The target was a FAS1 domain-containing protein from fabids.

Target sequence: MGLQHLFMILFLFGFAKSQPTIHPFNHTDLQAAIGDMRARSFYGFAMLLQMLNGTSQPSRELTYLMPGDRELSASAMSADEIEDFLLSHAILMPLYFNDLSHFPTGTLVPSGMDSRMIRIHNRGRGDYFVNNAQIVSVNVCLNSVIKCHGVDAIIEYD

Starting nanobody (VHH), numbered sequentially along the chain: EVQLVESGGGLVQPGGSLTLSCAASGFTFELATMAWYRQAPGKKRELVAGITWSGRTNYMDSVKGRFTISRDNAKNSVYLQMNSLRAEDTAVYYCARLEKSSLRKEAPAPSWGQGTLVTVSS

Predicted starting complex, target first:
Amino acid sequence: MGLQHLFMILFLFGFAKSQPTIHPFNHTDLQAAIGDMRARSFYGFAMLLQMLNGTSQPSRELTYLMPGDRELSASAMSADEIEDFLLSHAILMPLYFNDLSHFPTGTLVPSGMDSRMIRIHNRGRGDYFVNNAQIVSVNVCLNSVIKCHGVDAIIEYD
Amino acid sequence: EVQLVESGGGLVQPGGSLTLSCAASGFTFELATMAWYRQAPGKKRELVAGITWSGRTNYMDSVKGRFTISRDNAKNSVYLQMNSLRAEDTAVYYCARLEKSSLRKEAPAPSWGQGTLVTVSS
């Protein structure tokens, strides 16, 4: 009886971590996106978002453009730079990769950086770029209104 | 066009309290860094308190523990709760939007409101 209940409790608790029926949704879309980022090995980007997750979060639907952990480990950021970095890696629209692929090449979309735009362009053969960076991991965030894609470089602005 | 409209200033006795409000429009408020500055007659405009989009705050030393900056993104508003007011807090208080990345690159000056006068006097 006690061992069966302990197994059932542990099994339900572990199963409940992955099932929506006990905890149907986390009410914060940011936490769901962070979970997806970790699941696809974007640990550095997820950690930067987690470091800012102590007060308030934007309710705005976004697309994050995530350099991989190697690219992030080569940079040193103070706390003041993390917030600017995250805004420079955000499009102020929720874009699946399919949405991105339908823009005419050279389309400008608003970034999280005030008055700065991101250029979406296609170099042929399905190679899609956001400014200098190529999109290399598509649709990483699947469980949130926040969309996210992996890029091969830190995004630069002219 | 960026618009910042301050309110809530007035005359208050030392030790009293006031709440300043700033209504913002013309930009993506929830992603902006917002601040309160003040300027006493004959003095430079000085930063009083700031709040980033993620909710991180900073304060000038003389107001720590007495003033609290906050924001309400649903109302596009930033607030300054001022407690234990002193005569030296007398100034025109300005709401400002700061351009975060501009602190490390060439950028336009902050956007300012018209200000609201706070007078602390017996």

All structures and changes in binding described here came from prediction, not measurement.

## Design 1: S101Y

In the starting nanobody, the first parent, S101 of CDR3 only grazed the target's D84. Swapping it for tyrosine made the design far less likely to bind, by the model. No reliable binding pose emerged, so it is only a guess that the ring was too bulky for the space.

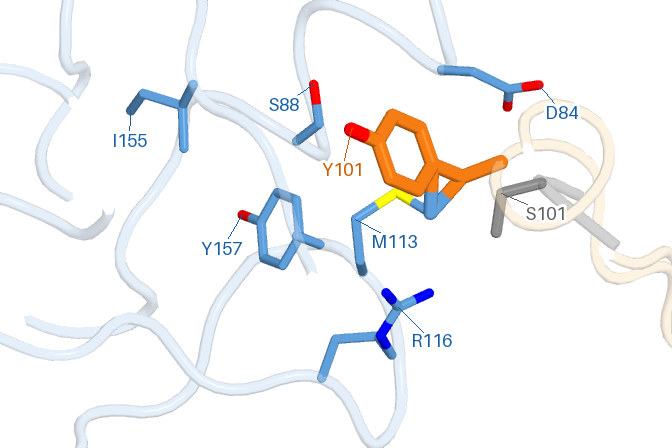
S101Y near target D84, S88 and M113, with the old side chain in gray, the new one in orange and target residues in blue. Here and below, any dashes link polar atoms that lie close in one sampled model; the discussion ignores those that don't recur across predictions.

## Design 2: W53L

Leucine replaced W53, a CDR2 residue that rested against target L52, P58, E83, L86 and L87. The design came out far behind in the prediction, and the complex could not be placed with confidence. Although leucine is also hydrophobic, it probably could not cover this largely nonpolar patch as the broad indole ring had.

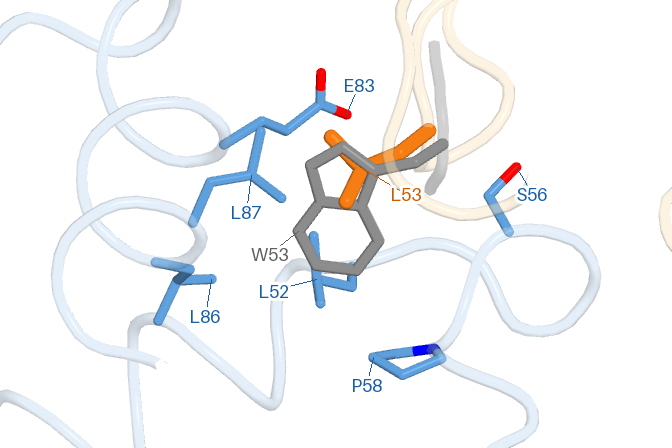
W53L among target L52, P58, E83, L86 and L87.

## Design 3: T52E

The binder's T52, also in CDR2, lay against target E83 and hydrogen-bonded to it. Glutamate here was expected to reduce affinity sharply. There was no trustworthy pose to inspect, but replacing a hydroxyl with a negative charge beside another carboxylate would plausibly turn attraction into repulsion.

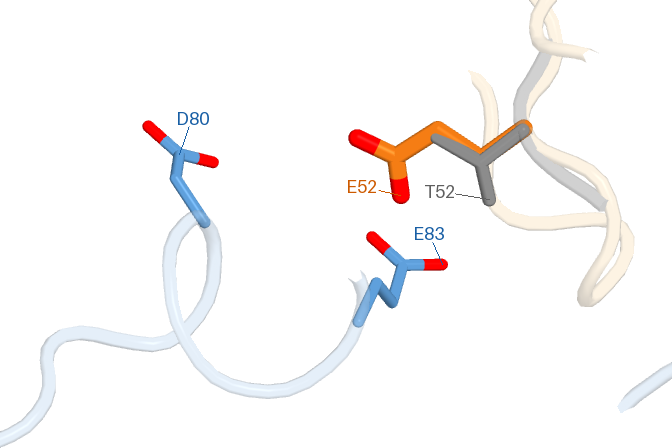
T52E laid onto the parent's pose, beside target D80 and E83.

## Design 4: R97Y

This swap put tyrosine in place of R97, the CDR3 residue that formed a salt bridge with target D114. The result was less likely to bind, by the model, and its pose was uncertain. A neutral tyrosine cannot pair charges with aspartate, which may account for the setback.

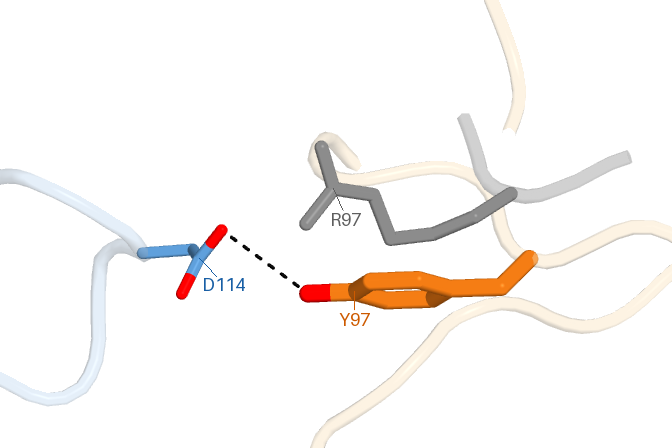
R97Y next to target D114.

## Design 5: S101T

The binder's S101, with its faint contact to target D84, was changed to threonine. The prediction put this design far behind the parent and gave it no dependable pose. Threonine keeps the hydroxyl and adds only a methyl group, which suggested that the position tolerated little extra bulk or branching.

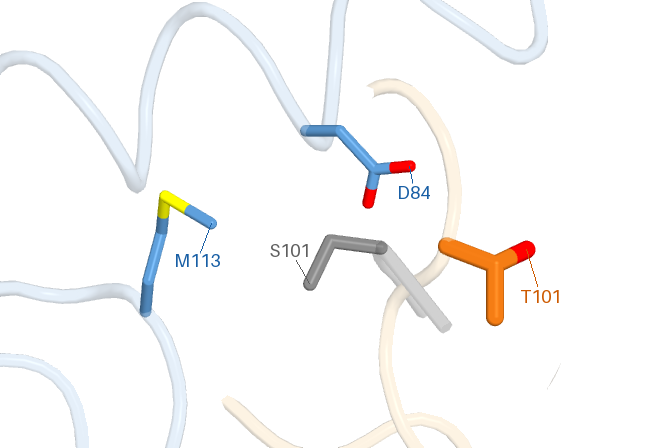
T101 from the S101T swap, laid onto the parent's pose near target D84 and M113.

## Design 6: K105P

Proline replaced K105, a CDR3 residue with no lasting contact to the target. The design came out ahead in the prediction and became the parent.

P105 made no steady contact either, and the binder's E30 stopped packing against target R60, so the contacts did not explain the gain. Proline restricts the backbone and might have favored a useful loop shape.

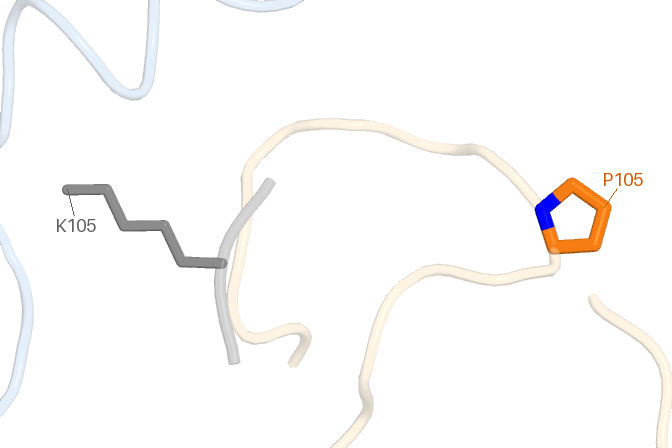
K105P, with the old binder laid onto the new pose and no target residue close enough to draw.

## Design 7: T28I/S54T

Two swaps came together. T28 in CDR1 had only brushed target R60 and D114, while S54 in CDR2 had touched and hydrogen-bonded to target E83. The modelled interface improved, and both swaps were carried forward with K105P.

I28 settled against target R60, as E30 did once more. T54 kept the E83 interactions, made a backbone hydrogen bond with target S56 and reached target L52, which the binder's W53 no longer touched. Both new side chains offered more nonpolar surface, a plausible benefit, but neither was tested alone.

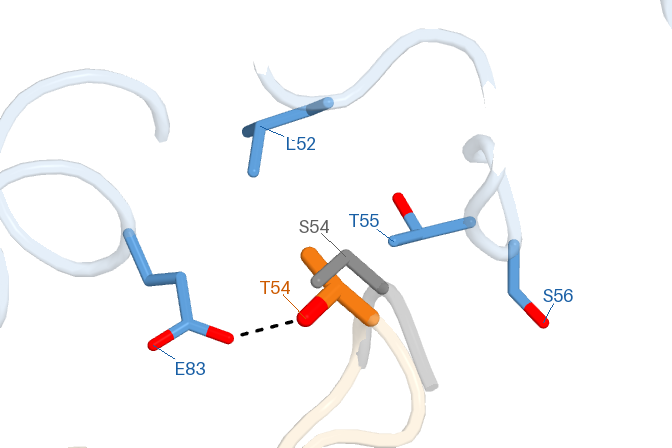
S54T with target L52, T55, S56 and E83.

## Design 8: S101R

In the new parent, S101 hydrogen-bonded to target D84 through both backbone and side chain. With arginine there, the modelled interface deteriorated badly.

R101 merely skimmed target D80 and D84, and the binder's E30 lost its packing against target S59 and R60. A new salt bridge from binder R56 to target D80 did not compensate. A positive charge might seem suited to this acidic helix, but arginine was probably too long to bond where serine had.

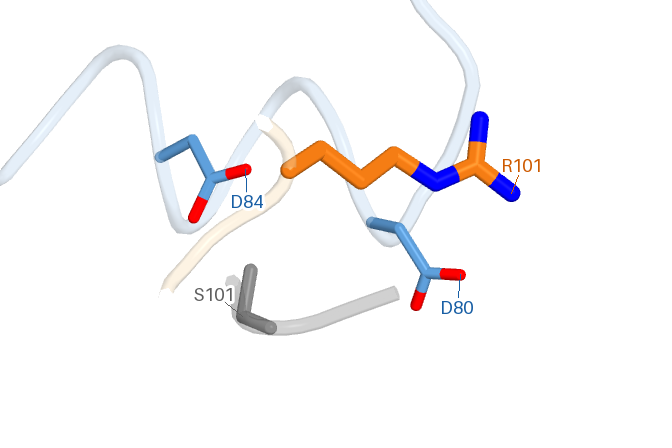
S101R near target D80 and D84, with the old binder laid onto the new pose.

## Design 9: S101N

Asparagine was next to replace the serine that bonded to target D84. The swap was expected to reduce affinity greatly.

Yet N101 retained both kinds of hydrogen bond and pressed against target E83 and D84, while binder R56 gained contacts with target A79 and D80. The losses lay elsewhere: binder W53 gave up a hydrogen bond to the E83 backbone, and binder E30 its packing against target R60. As with the other swaps here, a residue larger than serine may have disturbed the overall fit.

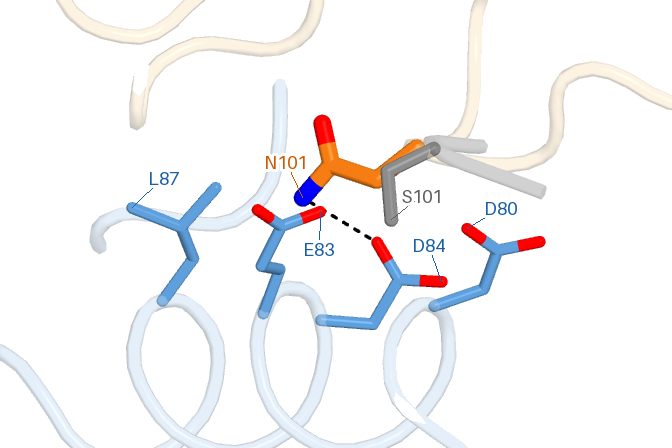
S101N beside target D80, E83, D84 and L87.

## Design 10: R56K/R97K

Two binder arginines became lysines: R56 in CDR2, salt-bridged to target E83, and R97, salt-bridged to target D114. The pair fell behind the parent in the prediction.

K56 hardly reached E83, whereas K97 kept its bridge and lay against D114. Binder S102 and R104 picked up contacts with target D80 and S78, respectively. The lost E83 bridge was a plausible cause, given lysine's shorter reach, though the two swaps could not be judged separately.

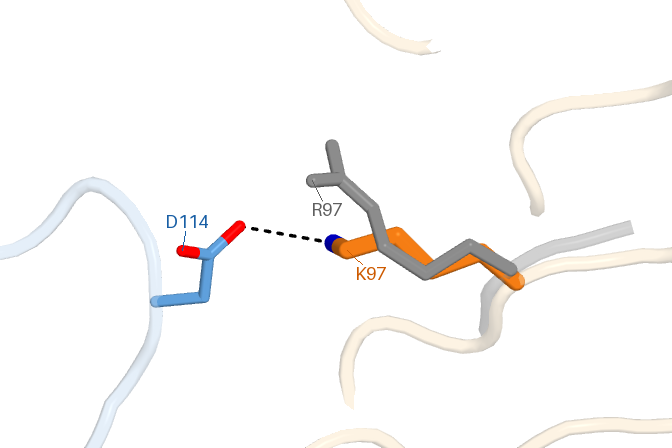
R97K beside target D114.

## Design 11: E30Y

E30 in CDR1 lay along target P58, S59 and R60, hydrogen-bonding to the S59 side chain and the backbone of S59 and R60. Tyrosine in its place left the design much less likely to bind, by the model.

Y30 retained only packing against R60, and binder I28 lost its own contact there. The carboxylate had apparently held this target loop through bonds that an aromatic side chain could not reproduce.

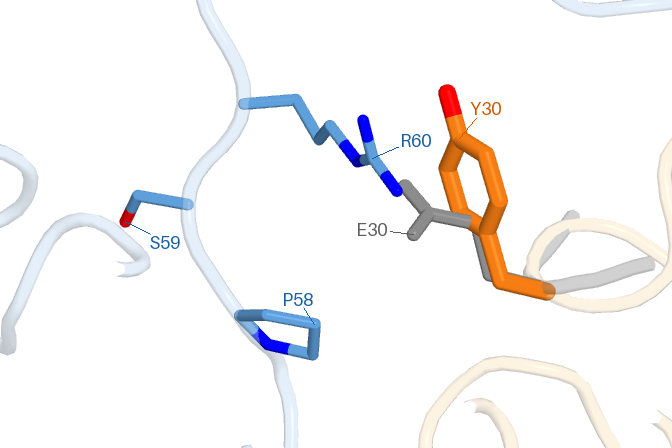
E30Y against target P58, S59 and R60.

## Design 12: L31W

Tryptophan replaced L31, a CDR1 residue nestled against target P58, L87 and L92. The modelled interface deteriorated.

W31 kept those partners and added target L62. However, binder E30 lost hydrogen bonds to target S59 and the R60 backbone, and binder I28 slipped off R60. The larger ring seemed to gain its contact at its neighbors' expense.

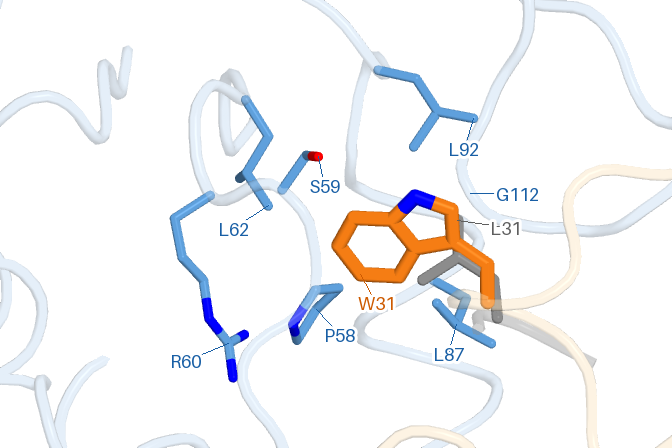
L31W among target P58, L62, L87 and L92.

## Design 13: T52N

The binder's T52, still touching and hydrogen-bonding to target E83, was swapped for asparagine. In the prediction, this design trailed the parent by a wide margin.

N52 kept a hydrogen bond to E83 but lost the packing. Together with T52E, this suggested that threonine's compact, branched shape mattered, although the contact change was small for so large an effect.

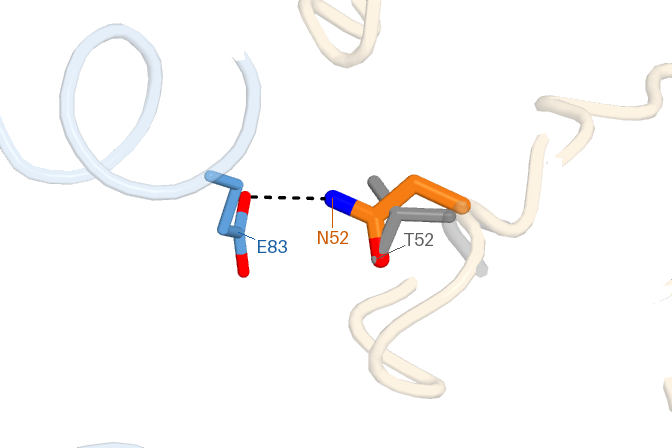
T52N next to target E83.

## Design 14: L98K

Lysine replaced L98, a CDR3 residue that had no consistent contact with the target. The swap was expected to enhance affinity, and this design became the parent.

K98 formed no stable contact itself. Elsewhere, binder R56 came to rest against target A79 and D80, and binder S101 against D80, while E30 lost its packing against target S59. The effect was presumably indirect, through loop shape or longer-range attraction to the target's acidic helix.

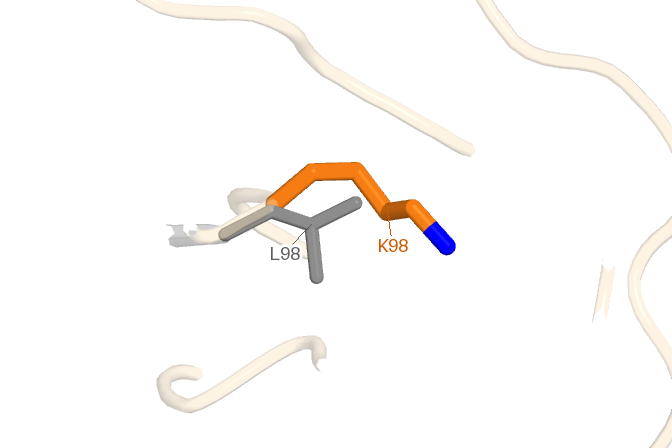
L98K, with no target residue near enough to be shown.

## Design 15: R56N

The binder's R56, now lying against target A79 and D80 and salt-bridged to E83, was changed to asparagine. The design came out far behind in the prediction.

N56 made only a hydrogen bond to E83. Binder E30 and S101 lost packing against target R60 and D80, respectively, although binder R104 gained a salt bridge to D80. The position probably needed both arginine's charge and its reach.

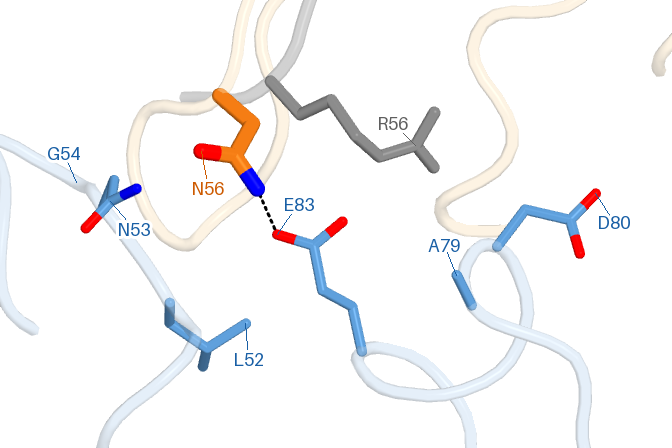
R56N near target A79, D80 and E83.

## The final design and what the predictions favored

The best of the series was design 14, carrying T28I/S54T/L98K/K105P. It was far more likely to bind than the start, by the model, and its interface was predicted with confidence.

Final sequence: EVQLVESGGGLVQPGGSLTLSCAASGFIFELATMAWYRQAPGKKRELVAGITWTGRTNYMDSVKGRFTISRDNAKNSVYLQMNSLRAEDTAVYYCARKEKSSLRPEAPAPSWGQGTLVTVSS

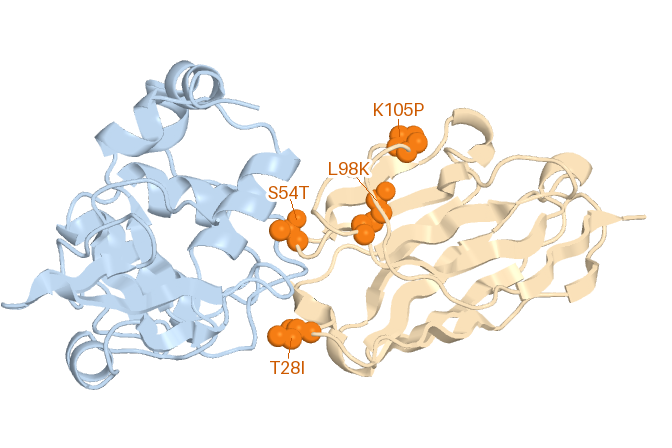
The final complex, with the target in pale blue, the binder in pale orange and the T28I/S54T/L98K/K105P side chains as orange spheres.

Along the target's acidic helix, the predictions favored small hydroxyl-bearing binder residues: T52 and T54 against E83, and S101 against D84. Arginine suited binder positions 56 and 97, pairing with target E83 and D114. The leucine-rich patch around target L87 was best served by a broad aromatic at binder position 53 and a moderate aliphatic at 31. At the target's S59 and R60, the preferred arrangement was a hydrogen-bonding carboxylate at 30 alongside I28, which was only tested together with T54. P105 and K98 helped without steady contacts of their own.

The predictions argued against enlarging binder positions 31, 52 or 101, shrinking W53, or removing the charge from E30, R56 or R97. An added contact was of little use when neighboring residues lost theirs.